Nanobody variants against a DUF4087 domain-containing protein

The target was a DUF4087 domain-containing protein from Alphaproteobacteria, possibly just one domain of it: MRRIALAVLFAAQACAGAALAETRCGWVVNPTPGNWWLTDSKGEWIMMTQGVDRDPGMDRIPDTAGRNWVETNSGGHGYGCGCMGGAYDAKTKMVTKIASFAWKPLSACRKDKGLKAPE

The starting binder was a 126-residue nanobody: EVQLLESGGGEVQPGGSLRLSCAASGFTFSSTQMSWYRQAPGKQREWVSTIGDDGSTYYAESVKGRFTISRDNAKNTLYLQMSSLRAEDTAVYYCAALIIGGGGVVGGGGFIRIYWGQGTLVTVKP

The predicted pose of the binder on its target:
């Protein structure tokens, strides 16, 4: 009588945990309808482009029609200072998901000598 | 070097028409989102219209139905056909290009920049 040992291989599934939200802080720029990007110390990260059928979760961004916004064009277009948690694709320079967002005082970005204010 | 040169402005009666042109050079025009803006004296610069590289068009509510944006990629030229002109359309009109530079650069970013022409004046006489 030969006992066949059934080796149950538990494949340790590496839970690639949900990609941790990477947080970047800088100028959040919406100078024209439907065109949004974040400028941090590493460059510009595309959030939205007018007419492109893509939304990384823009509903996470609170209304900024207050004092922490610089209007550069009519209709509330301009820029503010923010920190954004999400998925950033370094190859395409796109924000693929917005997980969290907070507006900051404009001074937070103005004090950062690695950042140039948007025009 | 990026250049945007507007032409076609002038004086016109209410209800009249004008066609603006913008000659573009120094970038790949056919892959670039192009827009028209205007600025009346004492007012903020205002978005008028955008045309995508795929030819899709977008208009501010104030001009919808009266203005038509178009592009000729063979001539690197952006157009704005303005009809049924009103006194409130009096402004300097600017051509704008939203240029998105290289993505995928390790340790660096691409760049995103709006380039502006010098403008062409449209005056609608009262």
């Amino acid at each position: 009588m030969r006992r066949i040992a059934l080796a149950v291989l538990f494949a340790a599934q590496a839970c690639a945990g949900a990609a941790l939200a990477e947080t970047r802080c800088g100028w959040v720029v919406n100078p024209t309808p439907g065109n949004w990007w974040l400028t941090d110390s590493k460059g510009e990260w595309i959030m939205m482009t007018q007419g492109v059928d893509r939304d990384p979760g823009m509903d996470r961004i609170p209304d900024t029609a207050g004092r922490n916004w610089v209007e550069t064009n009519s209709g509330g277009h301009g820029y503010g200072c923010g920190c954004m948690g999400g998925a950033y694709d370094a190859k395409t320079k796109m924000v693929t998901k917005i997980a969290s967002f907070a507006w900051k005082p404009l001074s937070a970005c103005r004090k950062d000598k690695g950042l140039k204010a948007p025009e | 070097e990026v250049q945007l040169l507007e032409s076609g402005g002038g004086e016109v009666q209410p209800g009249g028409s004008l066609r603006l042109s913008c000659a573009a050079s120094g970038f790949t025009f056919s892959s670039t989102q192009m827009s028209w803006y205007r600025q009346a004296p004492g007012k903020q610069r205002e978005w008028v219209s955008t045309i995508g590289d795929d030819g899709s068009t977008y208009y501010a509510e104030s001009v919808k139905g009266r203005f038509t944006i178009s592009r000729d990629n063979a001539k690197n030229t952006l157009y704005l056909q303005m009809s049924s002109l009103r006194a409130e359309d009096t402004a300097v009109y600017y051509c704008a290009a939203l240029i998105i530079g290289g993505g995928g650069v390790v340790g660096g970013g691409g760049f995103i920049r709006i380039y502006w022409g010098q403008g062409t004046l449209v005056t609608v006489k009262p």

All structures and binding outcomes here were predicted by computation, and none was measured. Residues are numbered sequentially along each chain, without an antibody numbering scheme.

The site combined strands and loops. From the binder's framework, Tyr37 lay against target Thr32 and Asn73, Gln44 against Glu71 and Trp47 against Pro33, while Arg45 hydrogen-bonded to target Asn73 and Ser74. Gln33 in CDR1 hydrogen-bonded to target Asn35. In CDR2, Thr50 hydrogen-bonded to target Gln50, and Tyr58 covered Gln50 and Gly51. CDR3 set Leu98 against target Asn35 and Trp37, Ile100 against Ile46, Ile112 against Trp37 and Glu44, and Ile114 against Pro31. Every change below was made in the binder, and the starting design was the first running best.

Trial 1 predicted that Gln33Thr/Ile112Trp, if tested, would come out far behind the running best. Gln33 had bonded to target Asn35, and Ile112 had rested on target Trp37 and Glu44; the variant could not be placed reliably. Threonine may have been too short for that bond, or tryptophan too bulky, but the two changes were not separated.

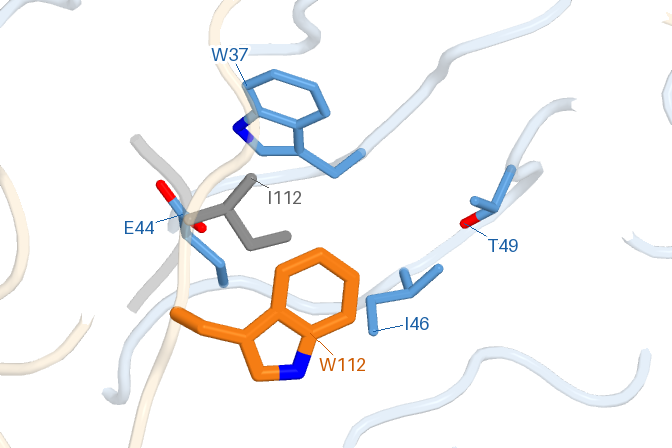
Ile112Trp is shown with the old side chain in gray, the new one in orange, and target Trp37, Glu44, Ile46 and Thr49 in blue. Each close-up shows one of several predicted models, with close polar atoms joined by dashes; the discussion ignores those that don't recur across predictions.

As for Gly107Trp/Gly108Leu in trial 2, the binder ended up with far worse predicted binding. In CDR3, Gly107 had held no lasting contact and Gly108 had only grazed target Lys93. No dependable pose emerged. Large side chains may have denied this glycine-rich loop a shape it needed.

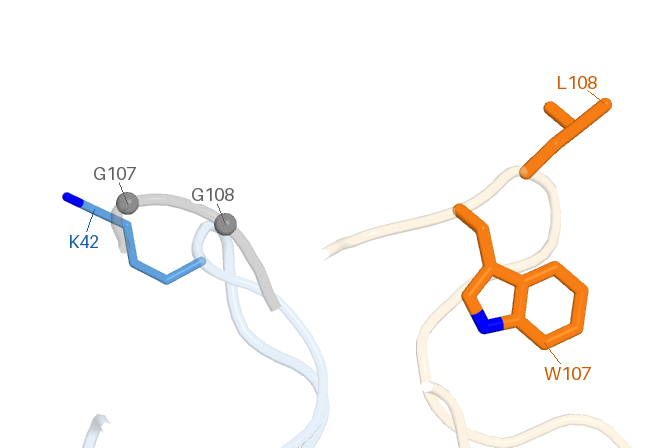
Gly107Trp/Gly108Leu is overlaid on the earlier pose, with target Lys42.

In trial 3, the Gly104Asp/Gly108Phe change compromised predicted affinity. Gly104 had no regular partner, Gly108 had just brushed target Lys93, and the variant's placement was uncertain. The contacts explained little, though lost loop flexibility was again a possibility.

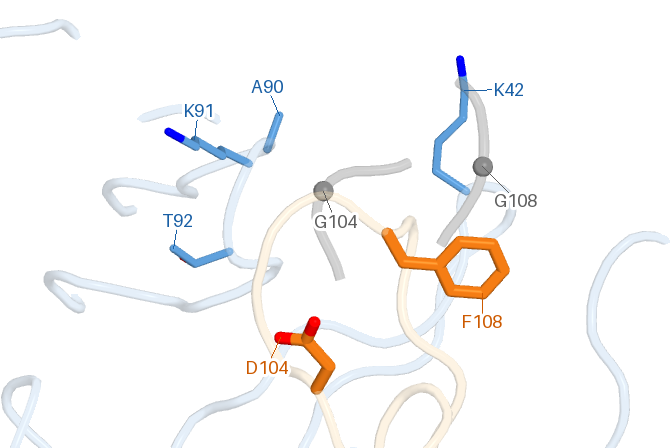
Gly104Asp/Gly108Phe is overlaid on the earlier pose, with target Lys42, Ala90, Lys91 and Thr92.

Leu98Asn/Gly110His, in trial 4, was expected to fall far behind the running best. Leu98 had packed against target Asn35 and Trp37, while Gly110 had skimmed target Glu44 and Lys93. The variant had no trustworthy pose. Polar asparagine would probably cover a tryptophan ring less well than leucine, although histidine could also have crowded the loop.

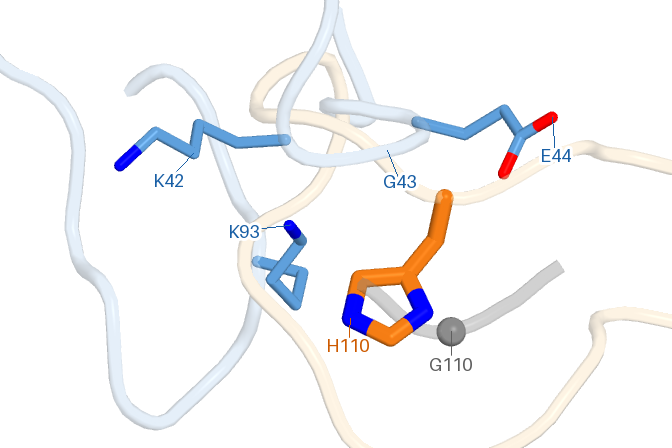
Gly110His is overlaid on the earlier pose, with target Lys42, Gly43, Glu44 and Lys93.

With Gly52Leu/Ile114Leu in trial 5, the binder ended up with far better predicted binding. In CDR2, Leu52 lightly touched target Gln50 and Gly51, where glycine had made no steady contact, and Leu114 kept the packing against target Pro31. Elsewhere, binder Gln44 gained packing against target Ser74, and binder Phe111 against target Ile46. The pair may have settled the whole nanobody more snugly, though this trial alone could not divide the credit. Both changes were carried forward in the new running best.

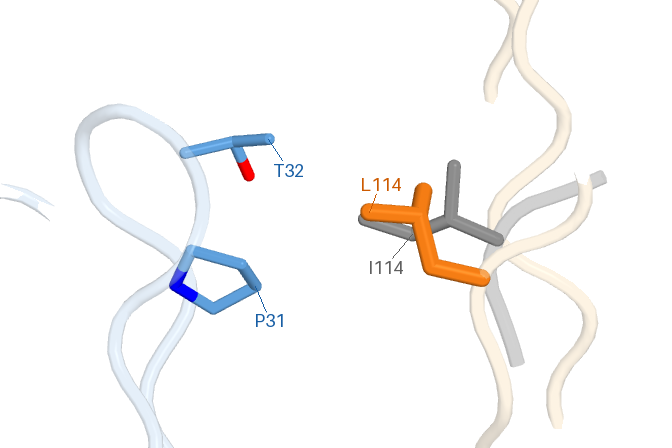
Ile114Leu is shown with target Pro31 and Thr32.

The Tyr58Thr/Ile112His change of trial 6 severely compromised computed affinity. In the running best, Tyr58 lay over target Gly51, and Ile112 sat among target Trp37, Glu44 and Ile46. The variant found no convincing placement. Threonine lacks tyrosine's broad ring, and histidine brings polarity to a largely hydrophobic patch, so either could have been responsible.

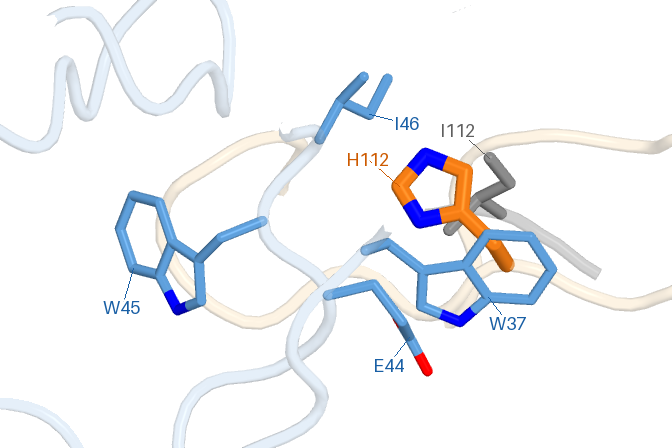
Ile112His is overlaid on the earlier pose, with target Trp37, Glu44, Trp45 and Ile46.

Trial 7 predicted that Gly110Asn/Phe111Gln would come out far behind the running best. Gly110 had grazed target Glu44, and Asn110 now packed against target Lys93. However, Phe111 had packed against target Ile46 and Lys93 and made a backbone hydrogen bond to Glu44, whereas Gln111 scarcely reached that glutamate. Binder Gln44 also lost its packing against target Ser74. The asparagine's new contact apparently fell well short of repaying these losses.

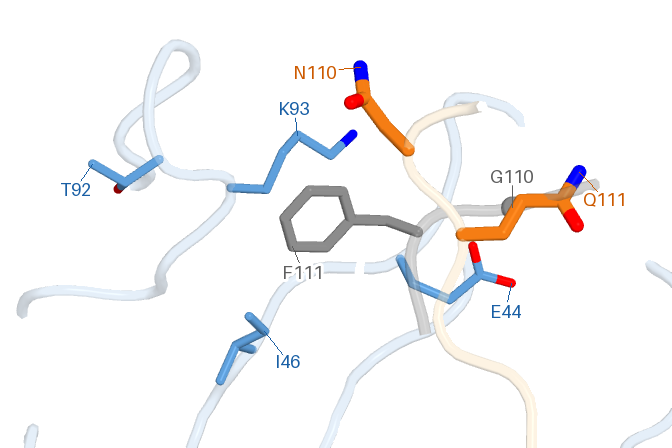
Gly110Asn/Phe111Gln is shown with target Glu44, Ile46, Thr92 and Lys93.

As for Ile112Val in trial 8, the binder was predicted to bind better. Valine, one carbon smaller, kept the packing against target Trp37, Glu44 and Ile46 and added a backbone hydrogen bond to Glu44. The preceding glycines engaged too: Gly108 made a backbone hydrogen bond to target Lys93, and Gly109 and Gly110 paired, main chain to main chain, with target Lys42 and Glu44 respectively. In exchange, binder Phe111 gave up its bond to target Glu44 and its packing against Ile46 and Lys93. The smaller side chain probably let CDR3 lie closer along the target strand. Val112 was carried forward in the running best.

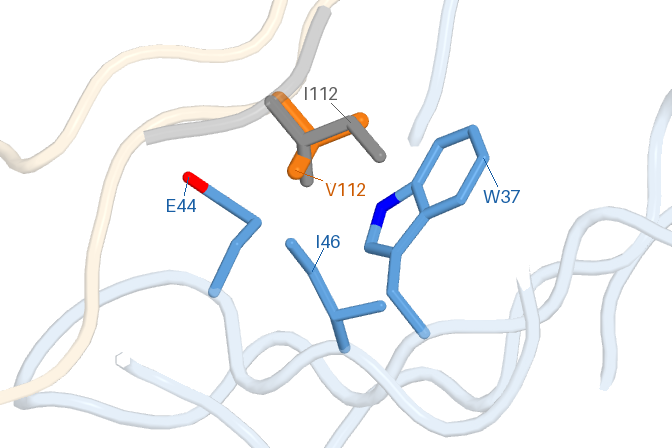
Ile112Val is shown with target Trp37, Glu44 and Ile46.

In trial 9, the Leu52Ala change lowered predicted affinity. Leucine had only brushed target Gln50 and Gly51, and alanine held no lasting contact at all. This single change indicated that leucine's extra bulk contributed, perhaps by filling space beside that target loop.

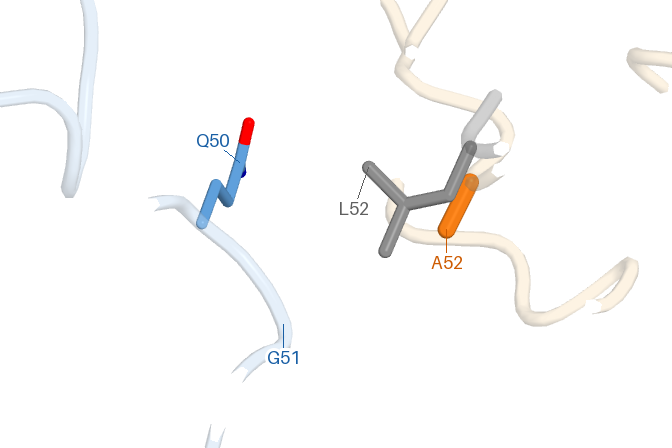
Leu52Ala is shown with target Gln50 and Gly51.

If tested, Gly108Trp/Gly109Ala from trial 10 was expected to trail the running best by a wide margin. These glycines had made backbone hydrogen bonds to target Lys93 and Lys42 respectively, and the variant could not be positioned with confidence. Such bonds may have depended on the close approach and unusual backbone angles that glycine allows.

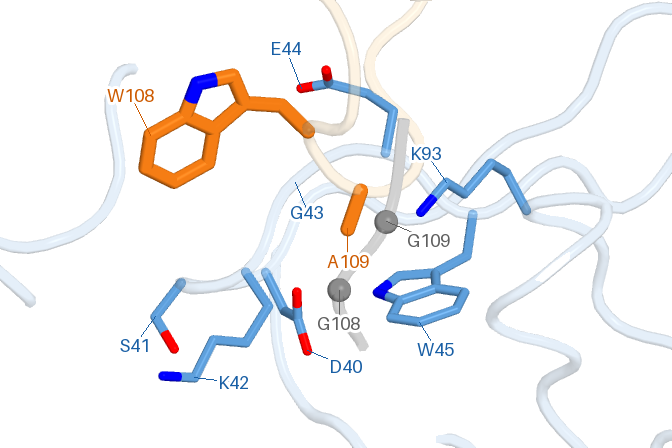
Gly108Trp/Gly109Ala is overlaid on the earlier pose, with target Asp40 through Trp45 and Lys93.

With Leu52Ala/Asp53Ser in trial 11, the binder ended up with worse modelled binding. The light contact with target Gln50 and Gly51 disappeared again, and neither aspartate nor serine at binder position 53 engaged the target steadily. Since Leu52Ala had been unfavorable alone, losing the leucine may have been explanation enough.

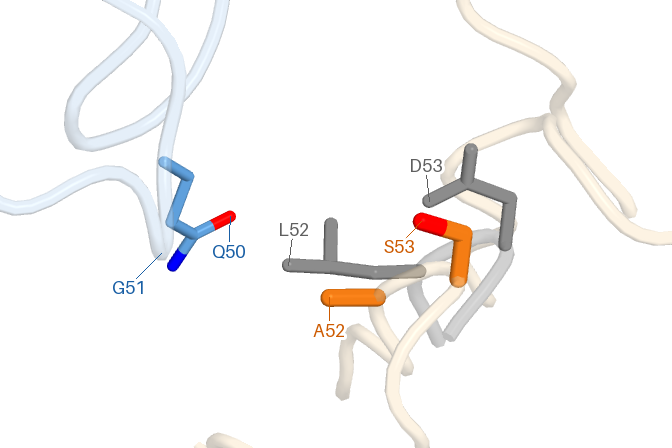
Leu52Ala/Asp53Ser is shown with target Gln50 and Gly51.

The Gly110Arg/Phe111Arg change in trial 12 sharply reduced predicted affinity. Gly110 had paired with the backbone of target Glu44, which Phe111 by then touched only lightly. No reliable pose remained. Although arginine can form a salt bridge with glutamate, two long cationic side chains may have disrupted the backbone pairing or been repelled by target Lys93.

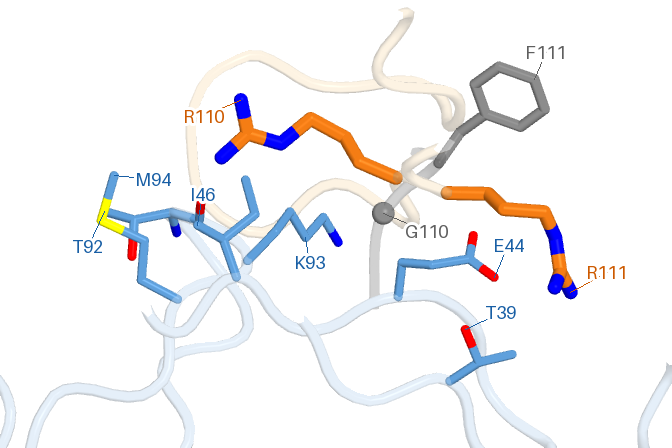
Gly110Arg/Phe111Arg is overlaid on the earlier pose, with target residues including Glu44, Ile46 and Lys93.

Trial 13 predicted that Val112Gln would land far behind the running best. Valine had nestled among target Trp37, Glu44 and Ile46, with a backbone hydrogen bond to Glu44, and the glutamine variant had no secure placement. This lone change suggested that the patch suited a compact hydrophobic side chain, consistent with the paired changes that had put tryptophan or histidine there.

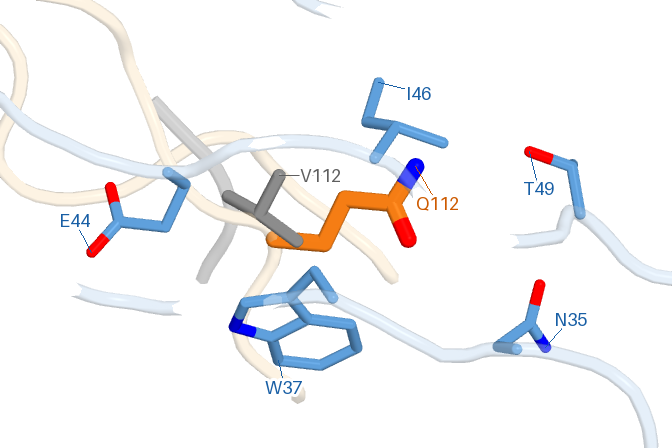
Val112Gln is overlaid on the earlier pose, with target Asn35, Trp37, Glu44, Ile46 and Thr49.

As for Gly107Leu in trial 14, the binder was computed to bind worse. Glycine had skimmed target Trp45 and Ala90, whereas leucine grazed target Lys42 instead. Such faint contacts did not clearly explain the loss, but a bulky side chain may have nudged the loop from its preferred path.

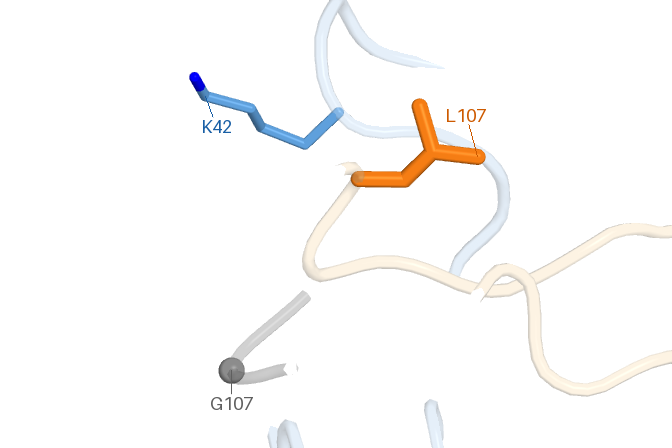
Gly107Leu is shown with target Lys42, the old binder overlaid on the new pose.

In trial 15, the Tyr58Asn/Phe111Tyr change greatly compromised predicted affinity. Tyr58 had covered target Gly51, Phe111 had just reached target Glu44, and the variant's pose was uncertain. Losing a flat ring over the glycine was a plausible cause, as with Tyr58Thr, but position 58 was never changed alone, and the added hydroxyl at 111 could also have mattered.

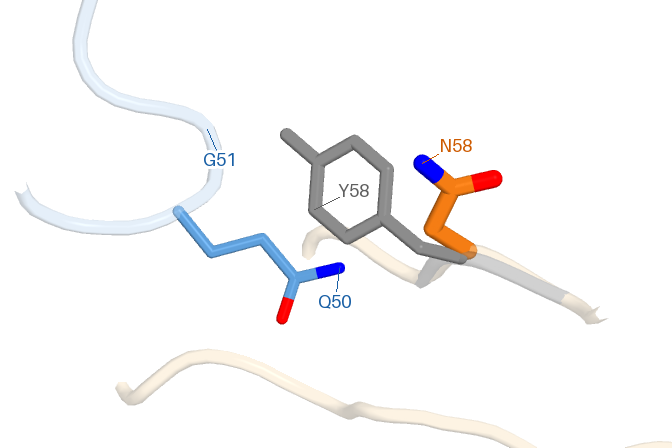
Tyr58Asn is overlaid on the earlier pose, with target Gln50 and Gly51.

The best design overall came from trial 8 and carried Gly52Leu/Ile112Val/Ile114Leu. Its interface was confidently modelled, and its predicted binding was far better than that of the start.

Its sequence was: EVQLLESGGGEVQPGGSLRLSCAASGFTFSSTQMSWYRQAPGKQREWVSTILDDGSTYYAESVKGRFTISRDNAKNTLYLQMSSLRAEDTAVYYCAALIIGGGGVVGGGGFVRLYWGQGTLVTVKP

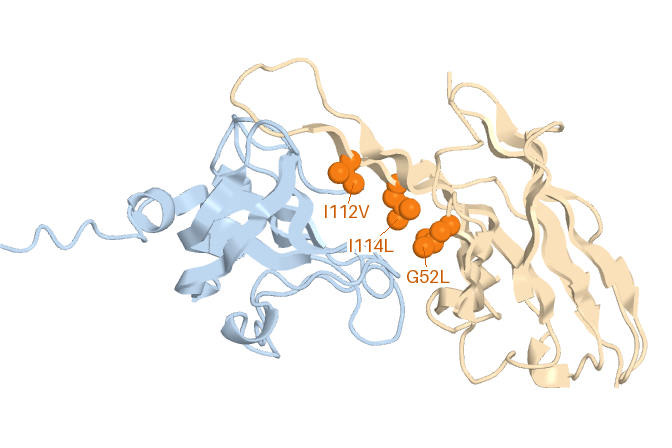
The whole final complex is shown with the target in pale blue, the binder in pale orange, and the Gly52Leu/Ile112Val/Ile114Leu side chains as orange spheres.

Against this target, the predictions favored a compact hydrophobic residue at binder position 112, valine over isoleucine, facing target Trp37, Glu44 and Ile46. They favored glycines at binder positions 107 to 110, with 108 to 110 making backbone hydrogen bonds to target Lys93, Lys42 and Glu44. Leucine was preferred to alanine at 52, beside target Gln50 and Gly51. Support for Leu98 on target Trp37, Leu114 on target Pro31, Tyr58 on target Gly51 and phenylalanine at 111 came only from paired changes, as did that for Gln33 bonding to target Asn35. Binder Tyr37 and Trp47 supplied further aromatic packing, and Gln44, Arg45 and Thr50 supplied hydrogen bonds, but none of these was varied. The predictions argued against large or polar side chains at 112, bulk in the CDR3 glycine stretch and a shorter side chain at 52, and less certainly against removing the ring at 58 or making 98 or 111 polar.